Biochemist: The target is a GNAT family acetyltransferase from Flavobacterium.

Target sequence: MPKKLVKNSTYEIQEIKAYNFESIIEIIHESKLIGEELLNIDDAVLFIKSKLERNKAKIYATFQGVNPIGFVVLFVKINPLSVIKYNWHISYLYVKPEHRRNKIAQEMMLKCIDYAKITKAEYLSLNTGTDNFAAHKLYENLGFYRRDFIANYFYYELNLNH

Starting minibinder: METRRERLQRQLKIISDNYDDLKFDVENITEKEFKILVNIHGDYSPDYQRPNGLEIFKKELREILRAMEEAYKKIEAELQ

A model of the two together, with the target as the first chain:
Amino acid sequence: MPKKLVKNSTYEIQEIKAYNFESIIEIIHESKLIGEELLNIDDAVLFIKSKLERNKAKIYATFQGVNPIGFVVLFVKINPLSVIKYNWHISYLYVKPEHRRNKIAQEMMLKCIDYAKITKAEYLSLNTGTDNFAAHKLYENLGFYRRDFIANYFYYELNLNH
Amino acid sequence: METRRERLQRQLKIISDNYDDLKFDVENITEKEFKILVNIHGDYSPDYQRPNGLEIFKKELREILRAMEEAYKKIEAELQ
Repeated sequence: MPKKLVKNSTYEIQEIKAYNFESIIEIIHESKLIGEELLNIDDAVLFIKSKLERNKAKIYATFQGVNPIGFVVLFVKINPLSVIKYNWHISYLYVKPEHRRNKIAQEMMLKCIDYAKITKAEYLSLNTGTDNFAAHKLYENLGFYRRDFIANYFYYELNLNH
Repeated sequence: METRRERLQRQLKIISDNYDDLKFDVENITEKEFKILVNIHGDYSPDYQRPNGLEIFKKELREILRAMEEAYKKIEAELQ
């Protein structure tokens, strides 16, 4: 059964670069994804910006008008067993609670997958909590598979060879 | 369709870009930044939790940098 594409004219995904990084700092803080109790979030934000400036991170954000309502951050992951390869890790994926269930996370994930393919990555990887059932379903529907289990996290990969 | 020459040139670019980034980290990464990087990648190696975890990480990066140098030379020779 073909899936009908629903055009969501109220949302727009944009790539975030160094020049517009300021537009997402507040939503990064709101998300609380960067372990506030273990890490200084201001230091983490500066680190993310530094990697973005060196082309070792890729960031997409979804906007409603001028307001960011979601973001995703990828980082380069180097395979130490083969230095001629180039892979990506999704470290953060967030959508404001009031905007969930509108396929915003899925659309941002599709952008990440497309970018990983364009850069000829072998795989795209991520970690998610073992009790985050909605995320498990999202990732598995996109073709990610559970490869490992570490503490309270599942490690997922999407194979991009072929 | 990517030719053999185009593939080798792409591989050299990948090595060069990643080499510069890793060398920057070896020379400049702070303890705080190291902890952020571990969190970002979810790579909770027991070695990284030790008091000298950052130095262990840097040693591993230097080994990777050496491997990159050797791979670069080999691919360069294949191009001419």

Structural biologist: All structures and outcomes here come from prediction, not measurement.

Biochemist: How does the binder fare with D21E and I40L?

Structural biologist: This candidate comes out behind in the prediction. On helix 1, E21 keeps aspartate's salt bridges to target K51 and R54. On helix 2, leucine stays against target F47 and F75 but trades Y92 for I48, and binder N39 loses its hydrogen bond to Y92. That disturbance may outweigh new contacts from binder H41 and Y44.

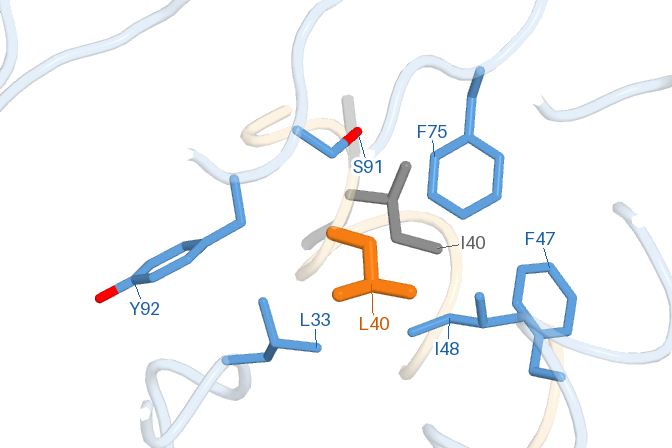
I40L beside target F47, I48, F75 and Y92, with the old side chain gray, the new one orange and target residues blue. Dashes in these pictures mark polar contacts in a single prediction; the text goes by what most predictions agree on, which may be fewer bonds.

Biochemist: What about D17Q with L37F?

Structural biologist: The pair is predicted to be strongly deleterious. Originally, D17 makes a backbone hydrogen bond with target K56, and L37 rests against target F47. The mutant cannot be placed reliably, so lost charge and added bulk are only possible causes.

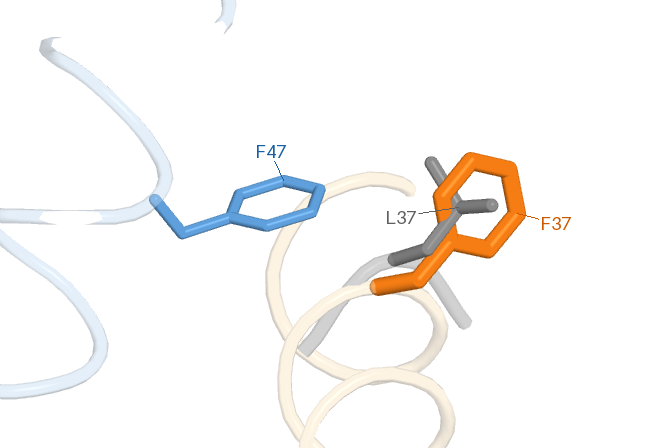
L37F beside target F47.

Biochemist: And K35S with N39S, both on helix 2?

Structural biologist: They underperform in silico. K35 only grazes target L39, while binder N39 lies against it and hydrogen-bonds to target Y92. Serine may be too short for that role, but the mutant's position is uncertain.

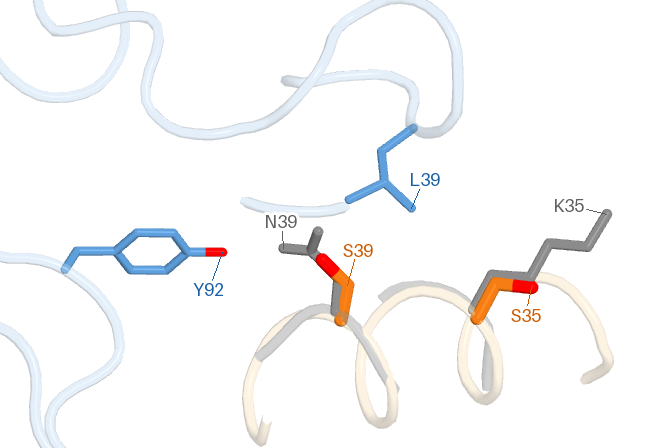
N39S and K35S near target L39 and Y92.

Biochemist: What happens with L37I and N39R?

Structural biologist: We expect a much weaker binder. The mutations reshape a contact with target F47 and replace the small amide bonded to target Y92 with a long, charged side chain. No dependable binding arrangement emerges to separate their effects.

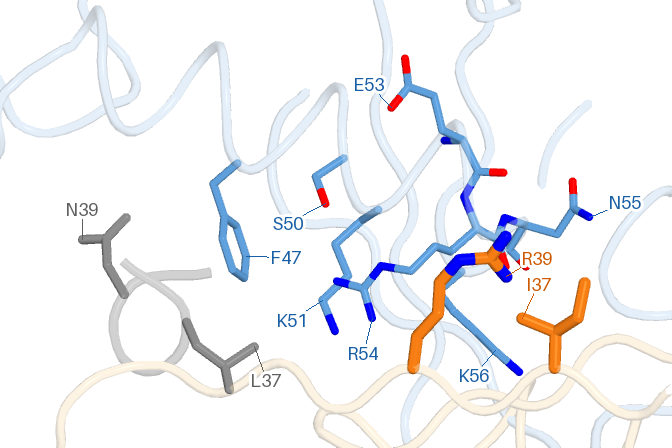
N39R and L37I laid onto the template's pose, with target F47, K51, R54 and K56 among the residues drawn.

Biochemist: How about K32H alone?

Structural biologist: It is computed to be unfavorable. This helix 2 lysine forms a salt bridge with target D43, which histidine hardly reaches. The site probably needs lysine's length and positive charge.

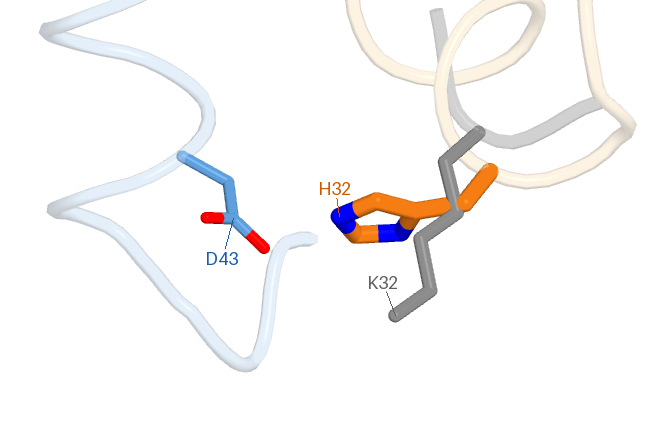
K32H beside target D43.

Biochemist: What do I15F and I40V do?

Structural biologist: Together they are predicted to be neutral. F15, on helix 1, largely loses isoleucine's contact with target I84. V40 keeps target F47, F75 and Y92 and adds L39, A44 and I48, while binder D21 and D25 lose their salt bridges to target K51. Gains and losses may cancel, and the starting design remains the template.

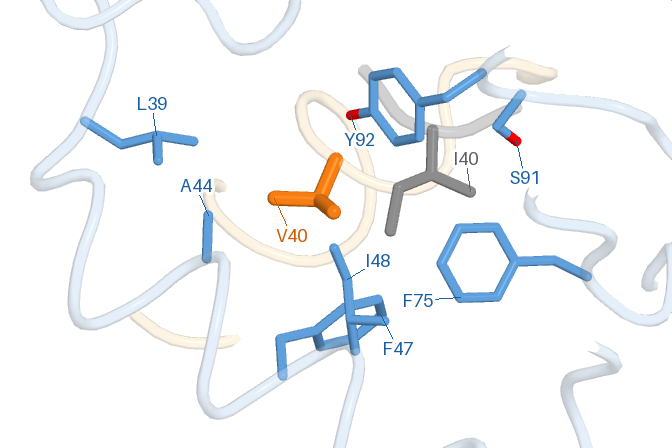
I40V among target L39, A44, F47, I48, F75 and Y92.

Biochemist: What about N18Q, on helix 1?

Structural biologist: It comes out behind in the prediction. Asparagine hydrogen-bonds to target K56 and sits against I78. The longer glutamine does neither and merely brushes its surroundings, suggesting a poorer fit for its amide.

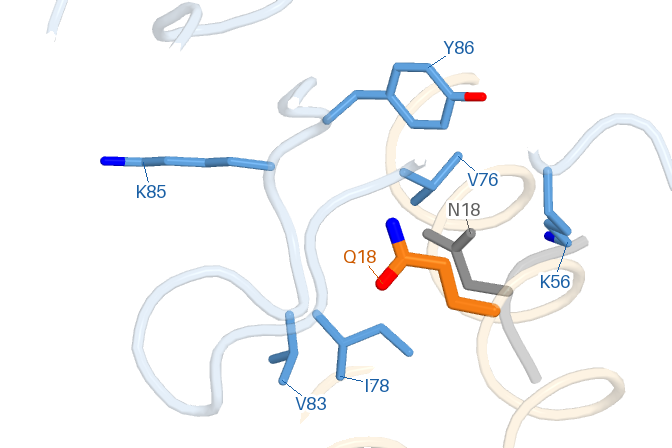
N18Q near target K56, I78 and Y86.

Biochemist: And I14V with D21E?

Structural biologist: This candidate outperforms in silico and becomes the template. On helix 1, I14 contacts target Y86, whereas the smaller valine also meets I84 and K85. E21 preserves the salt bridges to target K51 and R54. Valine may settle better against that loop, but neither mutation is isolated.

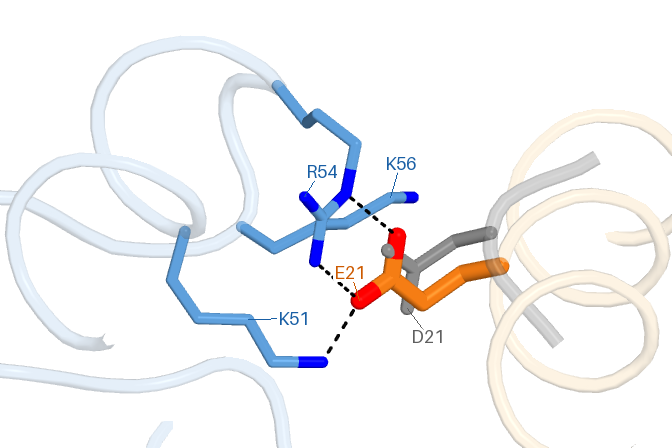
D21E with target K51, R54 and K56.

Biochemist: How do E33V and I64V compare with that template?

Structural biologist: They are computed to be highly unfavorable. V33, on helix 2, still contacts target F47, and V64, on helix 3, still meets target P80. Binder I15 even gains target V83, so the contacts don't explain the drop.

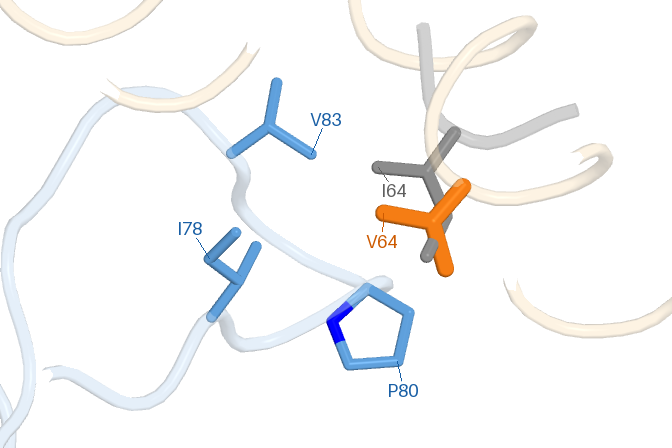
I64V near target I78, P80 and V83.

Biochemist: What does N39H do?

Structural biologist: The prediction is essentially unchanged, and so the template stays. Histidine retains asparagine's hydrogen bond to target Y92 and leans on target L39 and Y92. Preserving that bond may be why it is tolerated.

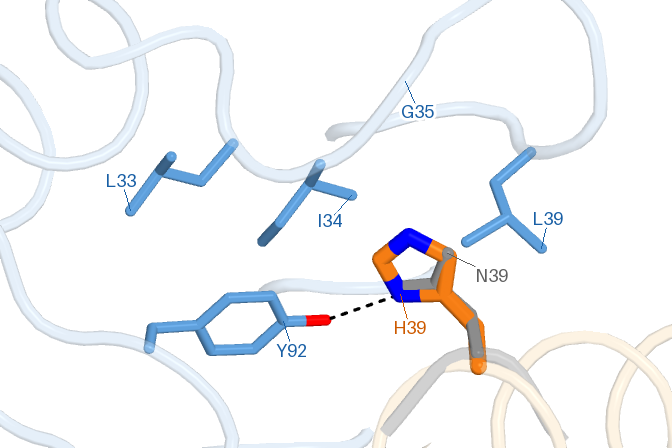
N39H beside target L39 and Y92.

Biochemist: What about I29L with A67K?

Structural biologist: The pair is predicted to be beneficial, and both carry forward. In the loop before helix 2, I29 has no consistent partner, but leucine reaches target F47. On helix 3, alanine skims target V83, and lysine skims both V83 and P80. Covering more of F47's greasy ring could explain the gain, although the mutations come together and binder N18 loses its contacts with target K56 and Y86.

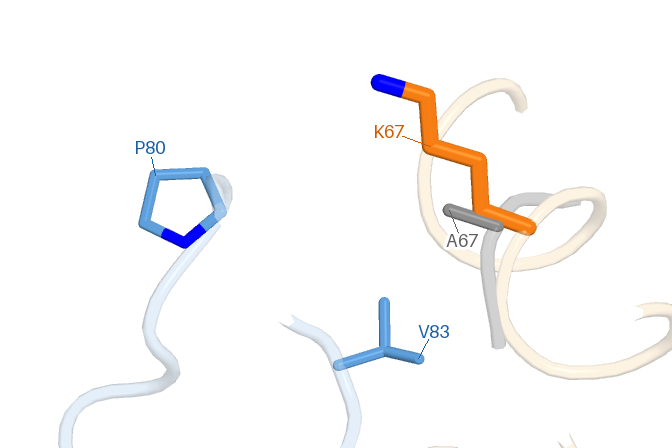
A67K near target P80 and V83.

Biochemist: And I40Y?

Structural biologist: It underperforms badly in silico. Tyrosine keeps isoleucine's partners, adds target I34 and I48, and hydrogen-bonds to the backbone of target A44, while binder H41 leaves target K77. The large ring may strain a site better suited to a compact side chain, despite its extra contacts.

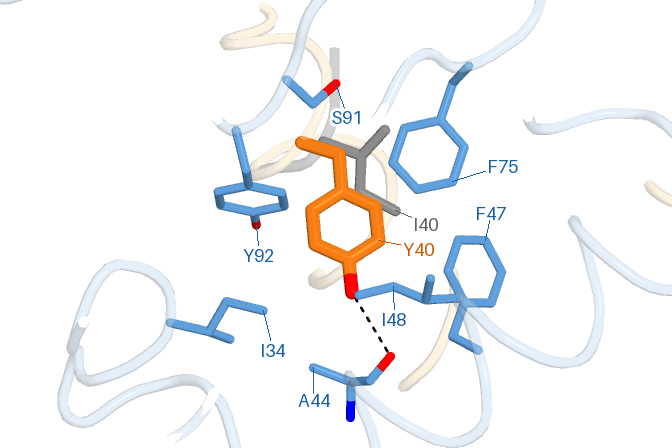
I40Y among target I34, A44, F47, I48, F75 and Y92.

Biochemist: What happens with E21D and L37M?

Structural biologist: This candidate is expected to bind more weakly. Aspartate keeps the salt bridges to target K51 and R54, and methionine still meets target F47. However, binder L29 and E33 come away from F47, and N39 loses its bond to target Y92. Those losses may outweigh gains elsewhere, including N18's restored bond to target K56.

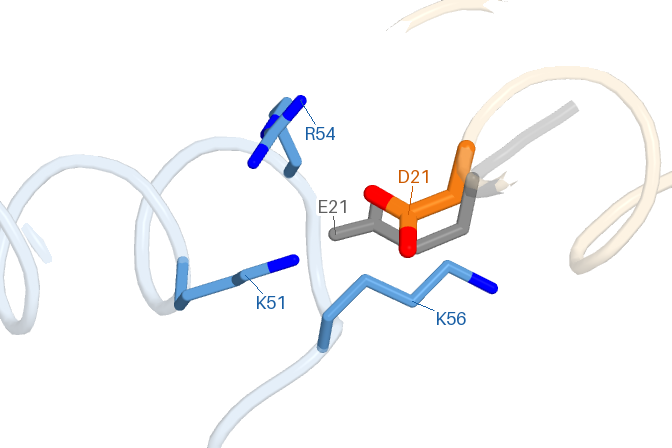
E21D with target K51, R54 and K56.

Biochemist: How about I36T with A71F?

Structural biologist: They come out far behind in the prediction. On helix 2, I36 spans target L39, D43, A44 and F47, while the smaller, polar threonine keeps only A44 and F47. On helix 3, A71 grazes target V83, whereas phenylalanine rests on I84. Lost hydrophobic coverage is a plausible cause, but the added ring could contribute.

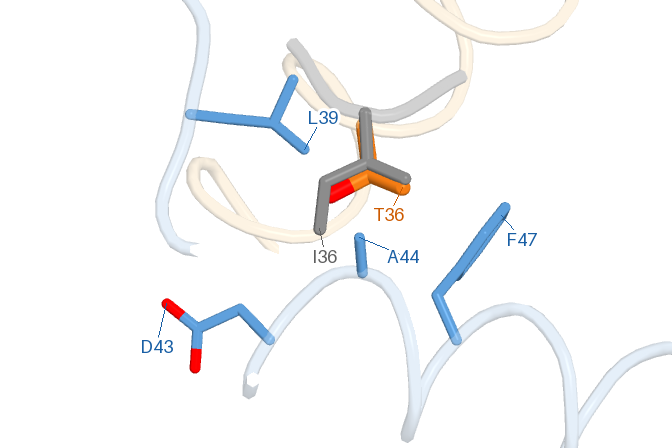
I36T near target L39, D43, A44 and F47.

Biochemist: And V14I with N39S?

Structural biologist: The combination is computed to be unfavorable. Isoleucine keeps valine's contacts with target I84 and Y86. Serine loses the hydrogen bond to target Y92 and scarcely meets target L39. That makes serine the likelier cause, consistent with the earlier N39S candidate, though it never appears alone.

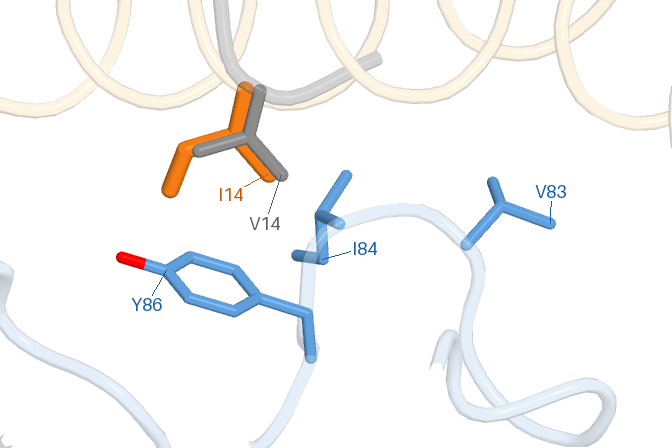
V14I beside target V83, I84 and Y86.

Biochemist: What does N18L do?

Structural biologist: It is expected to give a stronger binder and is kept. In this template, asparagine contacts target I78 but no longer bonds to K56. Leucine lies against both I78 and Y86, and binder D17 exchanges its backbone hydrogen bond with K56 for a salt bridge while gaining contact with Y86. A nonpolar side chain seems to suit this spot better than either amide.

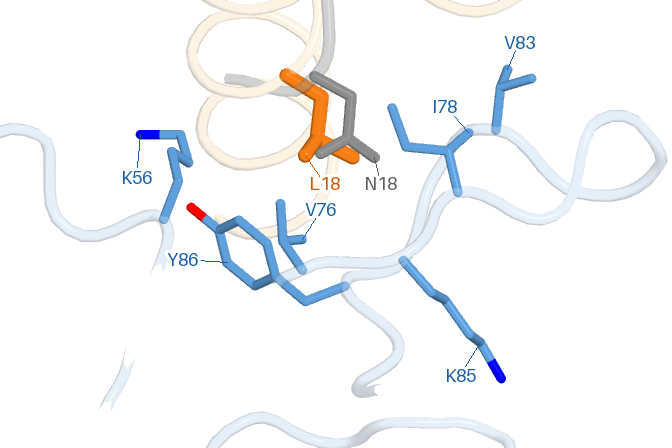
N18L among target K56, I78 and Y86.

Biochemist: Which design is best overall?

Structural biologist: The one carrying I14V, N18L, D21E, I29L and A67K. It comes out far ahead of the start in the prediction, with a confidently modelled interface.

Final sequence: METRRERLQRQLKVISDLYDELKFDVENLTEKEFKILVNIHGDYSPDYQRPNGLEIFKKELREILRKMEEAYKKIEAELQ

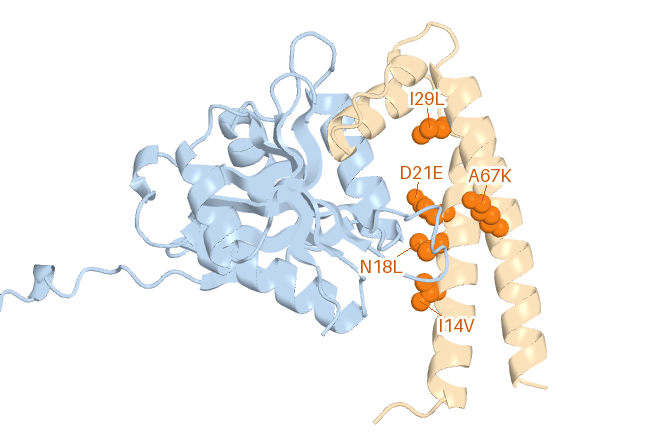
The final complex, with the target pale blue, the binder pale orange and mutated side chains as orange spheres.

Biochemist: So what does this target want from a binder?

Structural biologist: The predictions favor hydrophobic coverage of two areas. Binder L29, I36, L37 and I40 gather around target F47, with I40 also reaching F75 and Y92. Binder V14, I15, L18, L22, I64 and M68 cover the target stretch from I78 to Y86. Medium-sized aliphatic side chains suit both.

They also favor complementary charges: acids at binder 17, 21 and 25 for target K56, R54 and K51, and lysine at 32 for target D43. Binder 39 does best with asparagine or histidine, which hydrogen-bond to target Y92.

In the binder, the predictions argue against tyrosine at 40, glutamine at 18 and histidine at 32. Serine or arginine at 39, threonine at 36, replacements for L37, and E33V with I64V also look risky, though that evidence comes only from paired mutations.